Tuning a minibinder for a YciI family protein

The target is a YciI family protein from Pantoea dispersa: MLFSITLHYLHSSEELKLHADAHKQWLSQSIRTGNIIFAGPVNDGSGGYILAQYADETELTRSLSADPFVSFGLVETEFRAVTAAICAEPFARQWAAESKAIPINA

The starting binder is: GETVRAALEVRRRREDGRPYLLVNLKLWIRVGGRTRLRVYPYRADLPEELEELRRRVAGVPPEVAAAVFAEAAEEIRRRLAAQ

Here is the predicted structure of the unmutated complex.
Amino acid sequence: MLFSITLHYLHSSEELKLHADAHKQWLSQSIRTGNIIFAGPVNDGSGGYILAQYADETELTRSLSADPFVSFGLVETEFRAVTAAICAEPFARQWAAESKAIPINA
Amino acid sequence: GETVRAALEVRRRREDGRPYLLVNLKLWIRVGGRTRLRVYPYRADLPEELEELRRRVAGVPPEVAAAVFAEAAEEIRRRLAAQ
Repeated sequence: MLFSITLHYLHSSEELKLHADAHKQWLSQSIRTGNIIFAGPVNDGSGGYILAQYADETELTRSLSADPFVSFGLVETEFRAVTAAICAEPFARQWAAESKAIPINA
Repeated sequence: GETVRAALEVRRRREDGRPYLLVNLKLWIRVGGRTRLRVYPYRADLPEELEELRRRVAGVPPEVAAAVFAEAAEEIRRRLAAQ
């Protein structure tokens, strides 16, 4: 099950920096487990975005609760389940086998 | 938005080599087709923070997480009385 996830910063950049290394470790581990597909900063500086795969919302929120940004109350997490119905073929192959795969023109 | 789930989570932390308990109130809030998870951290060794936690827990609808809150709130009250 795919989830669209936004982390909204609730605190100053100084306070976030205190936890930034542990947050990056949580991201890296969640990528290694195959859960996070990608993560990155929102361009306006307001937070972060994560596209991830979890079995259900319970597994998602268990993982999010281990992120120091979440557990120290530094972000509000907003998420929703998404069905990958139509995908570029490389994405469909990796993360959405039941989607309609569309070839990318080269 | 409507609070649809709540939980308390106790985490052990250290500050300058001294242990303390962090009590996290987790709220799941439904807003349209989205869910927001908000976490309010409270230090159990600071009486003013425990009082704010007690007040916020009392405001959560009982049907949302009454059993989990009752157990965690009682543990917090016991620790306050021991200080």

All structures and binding effects described here are inferred by computation, and none has been observed experimentally.

The first parent, meaning the best design so far, is the starting binder. What happens with T35R+V39Y, both on its third strand?

Prediction: The candidate ranks far worse. In the parent, T35 pairs its backbone with target F79, and V39 rests against target V70 and S71. The mutant cannot be placed reliably on the target. Either larger side chain might crowd the interface.

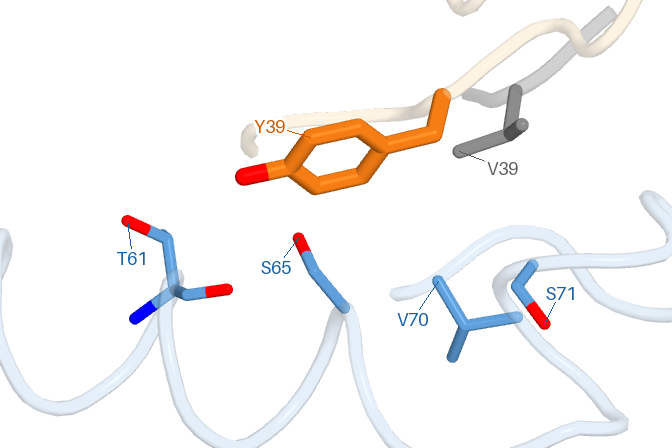
V39Y overlaid on the parent's pose near target T61, S65, V70 and S71, with the old side chain gray, the new one orange and target residues blue. Here and below, any dashes link polar atoms that lie close in one sampled model; the description keeps to bonds found in a majority of the models.

How does G33D+P41F fare, changing a binder loop and the third strand?

Prediction: It comes out far behind, with no dependable bound structure. G33 only grazed target R80, while P41 lay against target F72 and G73. Glycine and proline both shape the backbone, so replacing either could disturb how the strand is presented.

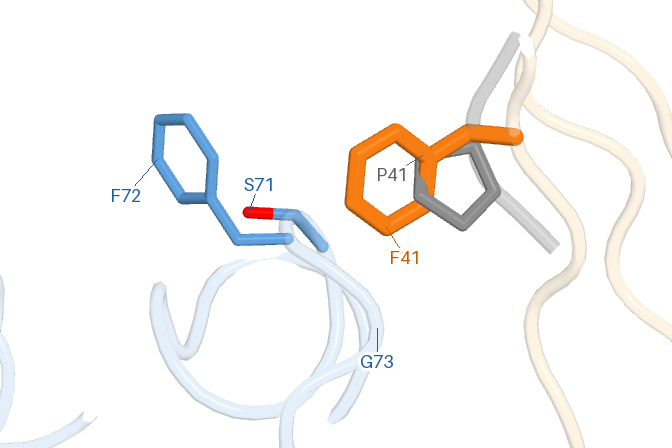
P41F beside target S71, F72 and G73.

What follows from replacing arginines across the binder's strands, with R11A+R30L+R34A+R36E?

Prediction: The set is predicted to be very damaging, and its position on the target is uncertain. R11 hydrogen-bonded to the backbone of target S65, R34 formed a salt bridge with target E78, and R36 bridged to target E76 and E78. R30 had no stable contact. A glutamate facing those acidic residues may be repelled, though it cannot be blamed alone.

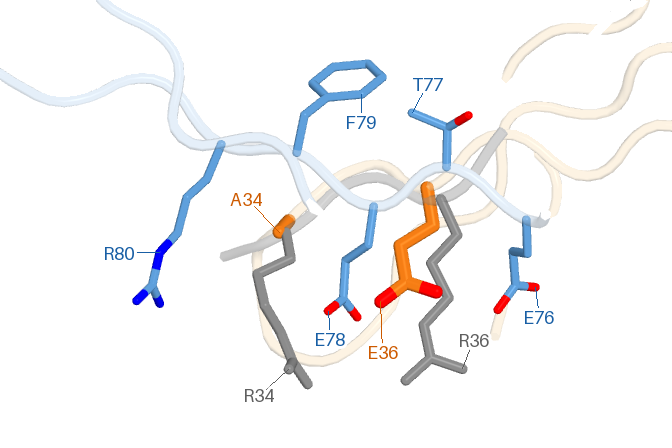
R36E and R34A overlaid on the parent's pose, with target E76 through R80.

What about N24H+R38Q, on the second and third strands?

Prediction: This candidate ranks worse. N24 hydrogen-bonded to the backbone of target S71, and R38 touched target L10 and paired its charge with target E76. Histidine changes the hydrogen-bond geometry and glutamine removes the charge, but the modelled complex is too uncertain to show which matters.

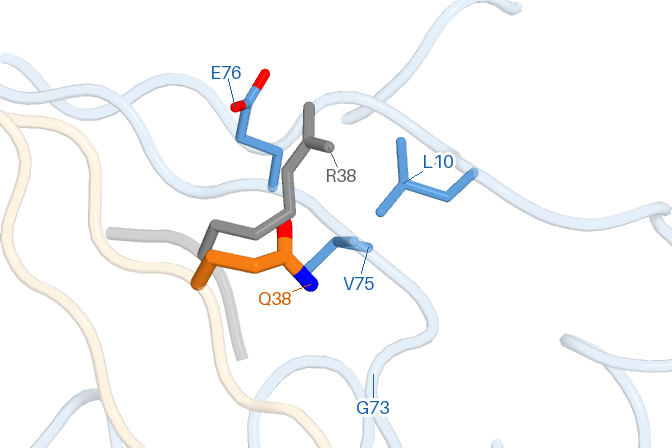
R38Q near target L10, G73, V75 and E76.

How does the binder respond to W28F+V57I, in its second strand and its helix?

Prediction: The pair is predicted to be advantageous and becomes the parent. F28 leans on target T61 as tryptophan did, while binder position 57 has no steady contact before or after. Salt bridges from R36 to target E78 and from R38 to target E76 disappear, so the contacts do not explain the gain. The smaller ring may fit better, or isoleucine may help the binder's fold.

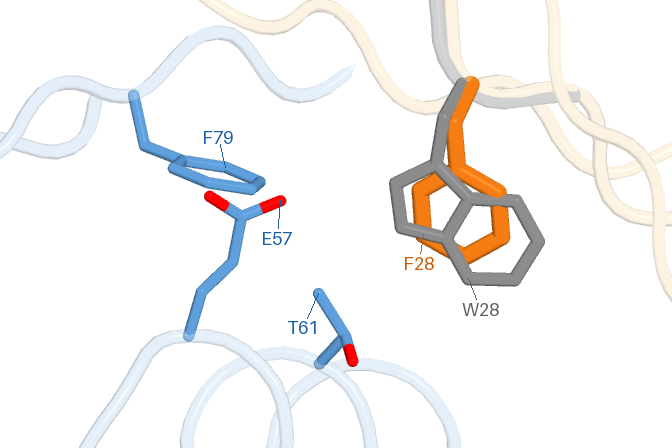
W28F with target E57, T61 and F79.

Where does R30A+T35K+L37F+P41F land, with all but R30A on the third strand?

Prediction: It ranks far below the parent and yields no trustworthy pose. In this parent, R30 forms a salt bridge with target E57. T35 and L37 pair their backbones with target F79 and T77, joining the two proteins strand to strand. Larger side chains here or at P41 may upset that alignment.

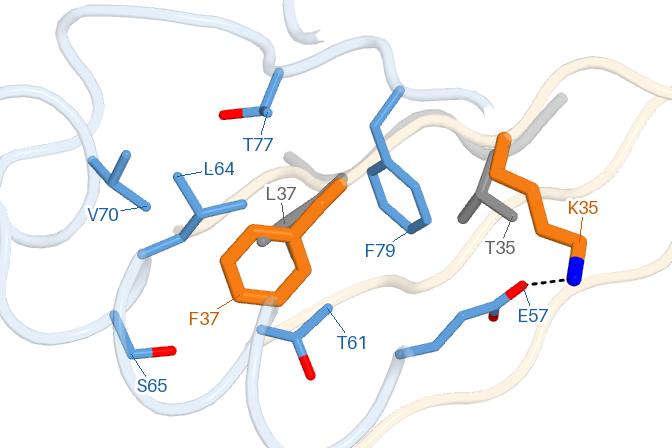
L37F and T35K near target E57, T61, L64, V70, T77 and F79.

What is the effect of R36A+R38W, on the same face of the third strand?

Prediction: The effect is strongly damaging in the model, and docking becomes unreliable. R36 lay along target E76 and E78, with a salt bridge to E76, and R38 touched target L10. Losing both positive charges beside an acidic strand is a plausible cause, as is the bulk of tryptophan.

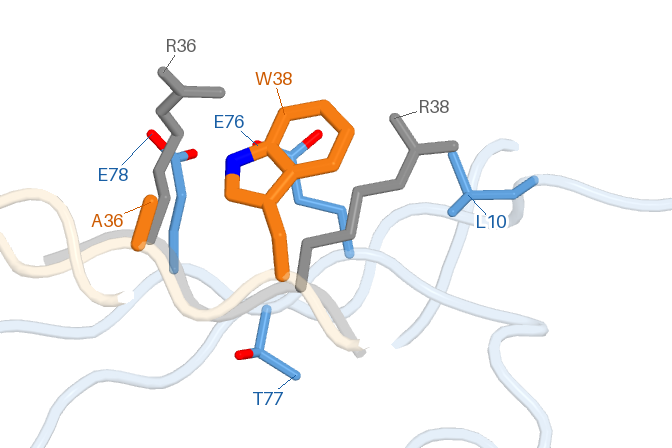
R36A and R38W with target L10, E76, T77 and E78.

How does R34Q+R36F+L37Y+P41A, all on the third strand, compare with the parent?

Prediction: It comes out far behind, despite new contacts. Q34 trades a salt bridge for hydrogen bonds to target E78 and R80. Y37 keeps its backbone pairing, reaches target L64 and V70, and hydrogen-bonds to target S65. However, F36 covers target E76 and E78 without balancing their charge, and A41 keeps target F72 but loses G73. Those costs may outweigh the additions.

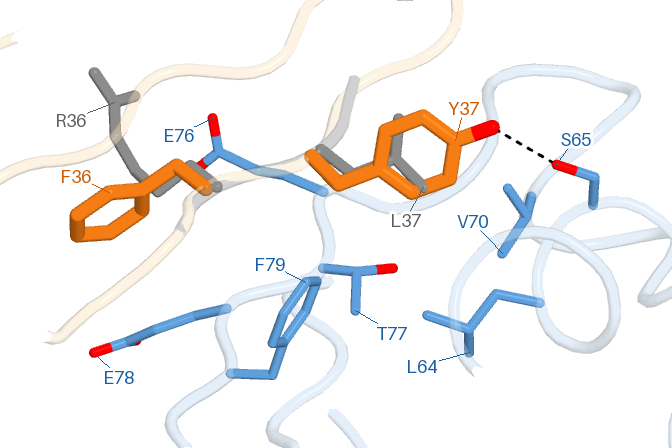
L37Y and R36F among target L64, S65, V70 and E76 through F79.

What does E9W+R36A do, on the first and third strands?

Prediction: It ranks worse. W9 settles against target S65 and A66, where glutamate only brushed S65, but A36 hardly reaches the acidic strand. R11 exchanges its hydrogen bond to the target S65 backbone for one to target S71, and R13 loses target S71 and F72. The tryptophan may shift the first strand, or the missing arginine may be the larger cost.

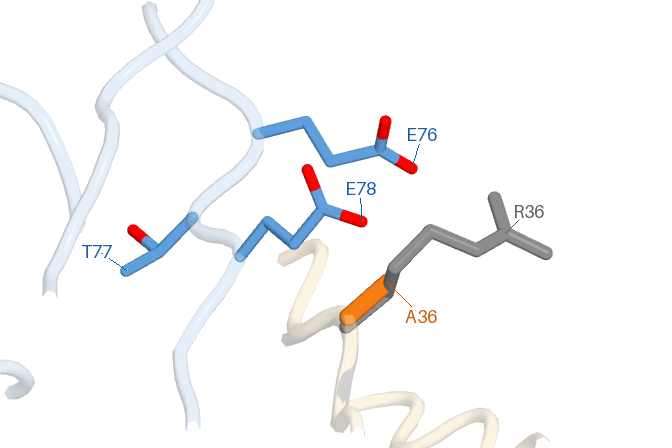
R36A opposite target E76, T77 and E78.

How do the second-strand mutations K26I+F28L perform?

Prediction: They rank far worse, leaving the binding arrangement unresolved. K26 hydrogen-bonded to target S65, which an isoleucine side chain cannot do. Leucine keeps position 28 hydrophobic but lacks the flat ring that met target T61. Either loss could matter.

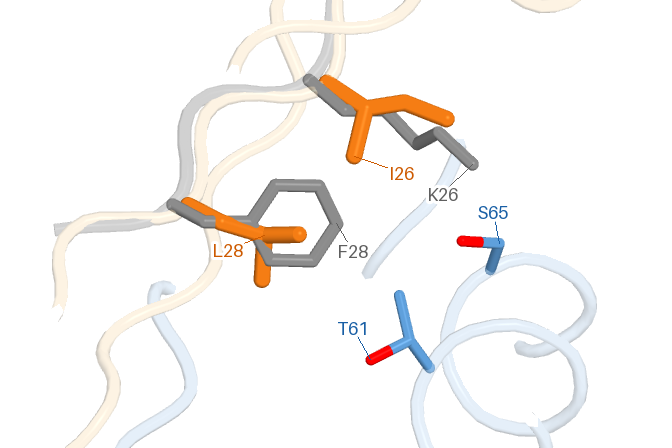
F28L and K26I beside target T61 and S65.

What comes of R11N+P41E, on the first and third strands?

Prediction: The pair is predicted to be highly damaging, and no convincing complex emerges. Asparagine is probably too short to reproduce R11's bond to the target S65 backbone. Glutamate brings a charge to where proline offered a nonpolar ring to target F72 and G73.

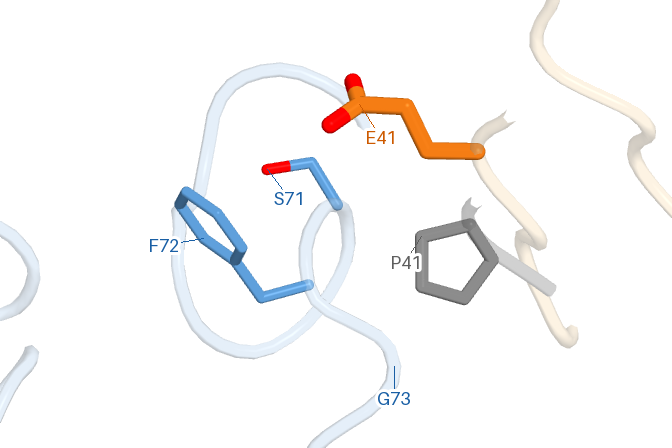
P41E near target S71, F72 and G73.

And F28H+P41K, on the second and third strands?

Prediction: This falls far behind the parent, again without a reliable placement. Histidine offers target T61 a smaller, more polar ring, and lysine brings a flexible, charged chain toward target F72. Both sites may prefer nonpolar partners, although their effects are not separated.

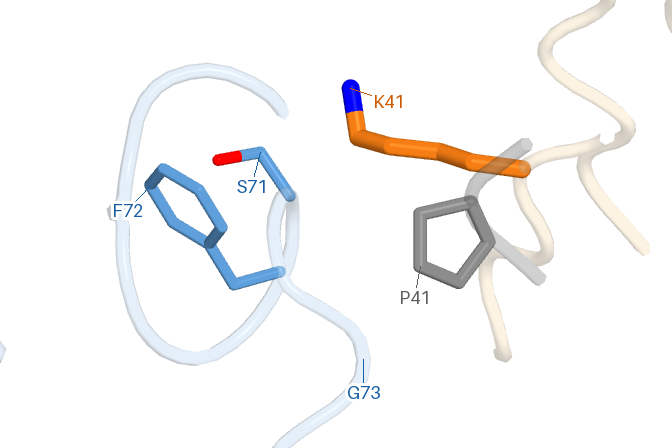
P41K near target S71, F72 and G73.

What happens with R13E+G33E+R34N+V39E, spanning the first strand, a loop and the third strand?

Prediction: The candidate comes out ahead and is the new parent. E13 loses a hydrogen bond to target S71 but stays against target F72, and E33 remains peripheral. N34 replaces the salt bridge to target E78 with a hydrogen bond, removing a positive charge near target R80, which may relieve repulsion. E39 keeps target V70, leaves S71 and hydrogen-bonds to S65. R36 also regains its bridge to target E78. No single mutation can take the credit.

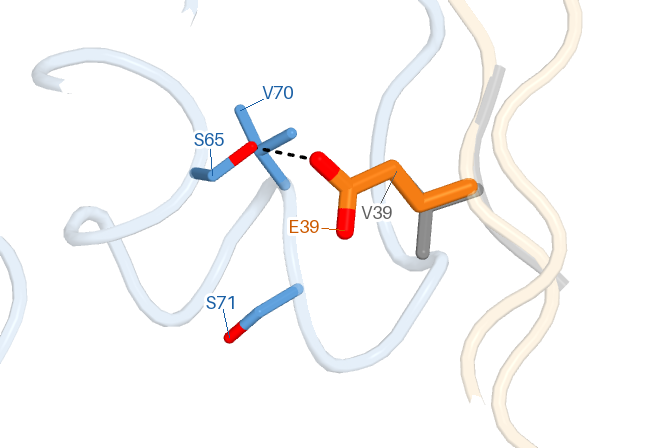
V39E with target S65, V70 and S71.

How does K26L+N34R fare, restoring the third strand's original arginine alongside a second-strand change?

Prediction: It ranks far worse. L26 cannot keep the hydrogen bond to target S65. R34 recovers its salt bridge to target E78, but again sits near the like charge of target R80. R11 also loses target S65 and S71, and E13 loses target F72, suggesting that the first strand is less well seated.

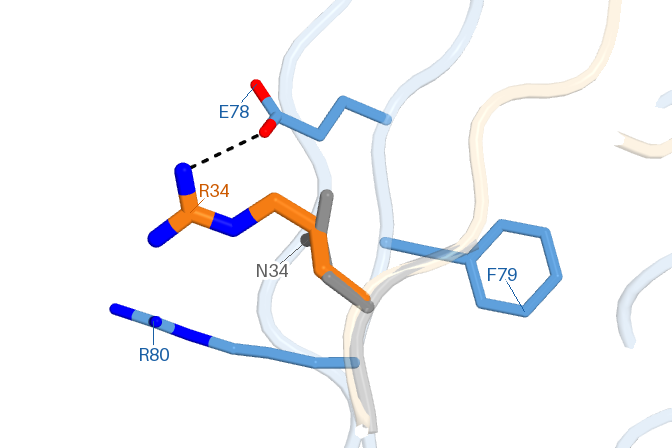
N34R beside target E78, F79 and R80.

What results from N24S+R30N+L37T+R38M, across the second and third strands?

Prediction: The combination is predicted to be severely damaging. The shorter S24 and N30 lose their links to target S71 and E57, respectively. T37 keeps its backbone pairing and adds a hydrogen bond to target T77, but trades target L64 for F79. M38 spreads over target L10, G73 and E76. These additions apparently cannot compensate, and R11 and E13 again lose their contacts.

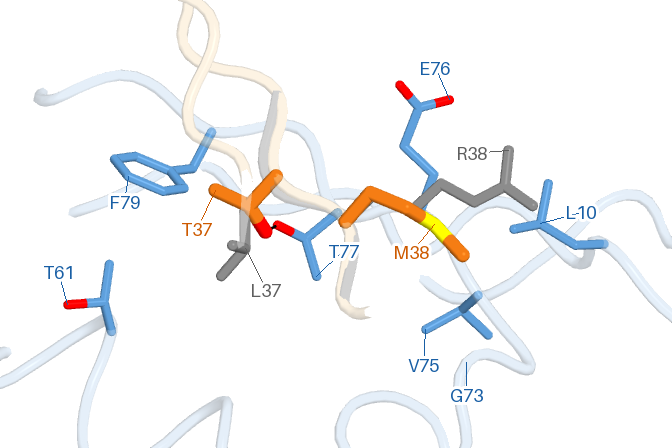
L37T and R38M near target L10, T61, G73, E76, T77 and F79.

Where does N24A+F28R+N34R+P41A rank, on those same strands?

Prediction: It ranks far lower, with no well-defined complex. A24 lacks the amide that bonded to target S71, R28 replaces the ring at target T61 with a charge, and A41 offers target F72 less surface. R34 may also revive repulsion with target R80. Any of these could contribute.

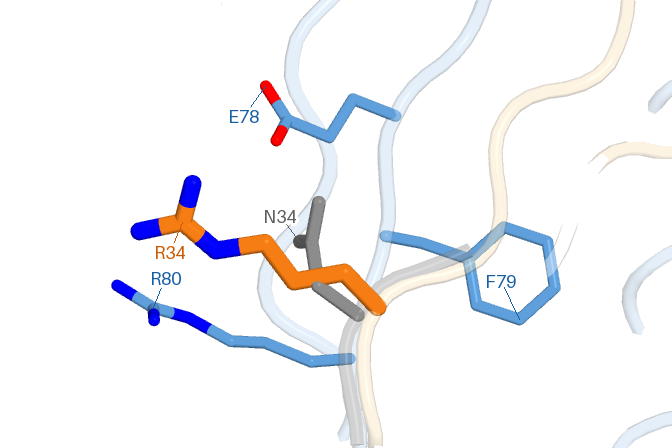
N34R with target E78, F79 and R80.

What about E39V+V60L, returning a third-strand position to valine and changing a loop?

Prediction: The pair ranks better and is carried forward. V39 gives up glutamate's hydrogen bond to target S65 and nestles against target V70 and S71 again. K26 loses its bond to target S65 too, so neither bond seems essential. Valine suits a strand and a nonpolar neighbor, and the earlier gain may have come despite V39E. Still, L60 could help through the fold, although position 60 makes no steady target contact with either side chain.

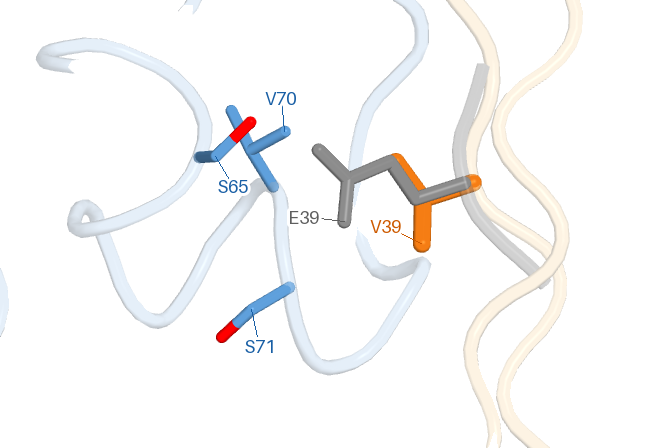
E39V with target S65, V70 and S71.

How does E9Q+L22F+L37M+P41G do, with changes on each of these strands?

Prediction: It comes out far behind. Q9 only skims target S65, as glutamate did. M37 keeps its backbone pairing and contact with target L64, and adds target T61. But F22 loses leucine's contact with target F72, G41 no longer holds target F72 or G73, and R11 and E13 lose their contacts. Uncovering F72 is a plausible reason for the drop.

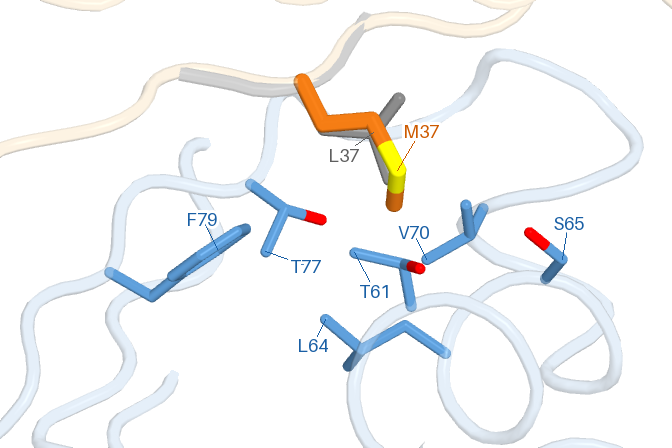
L37M among target T61, L64, S65, V70, T77 and F79.

The best design overall carries R13E+W28F+G33E+R34N+V57I+V60L. It ranks far better than the start, and its interface is predicted with confidence.

Its sequence is: GETVRAALEVRREREDGRPYLLVNLKLFIRVGENTRLRVYPYRADLPEELEELRRRIAGLPPEVAAAVFAEAAEEIRRRLAAQ

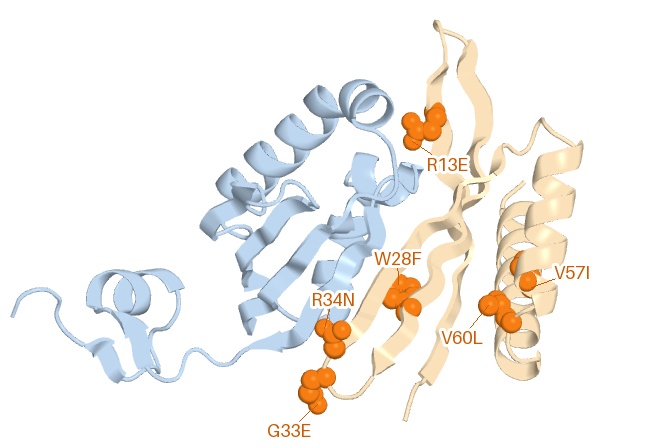
The final complex, with the target pale blue, the binder pale orange and side chains that differ from the start as orange spheres.

The predictions favor a binder that pairs its strand with target T77 and F79 through T35 and L37, while covering target F72 with L22, P41 and the side chain of E13. They favor moderately sized nonpolar residues nearby: F28 against target T61, L37 against target L64, and V39 against target V70 and S71.

The favored polar anchors are R11 and N24, reaching the backbones of target S65 and S71, and R30, pairing with target E57. Arginines at binder positions 36 and 38 suit the region around target E76, E78 and L10, although their salt bridges come and go. Neutral N34 is favored beside target E78 and R80.

The predictions discourage replacing P41, L37, R36 or N24, putting a positive charge near target R80, and adding contacts at the expense of those around target S71 and F72. Because every candidate combined mutations, each of these preferences remains an inference.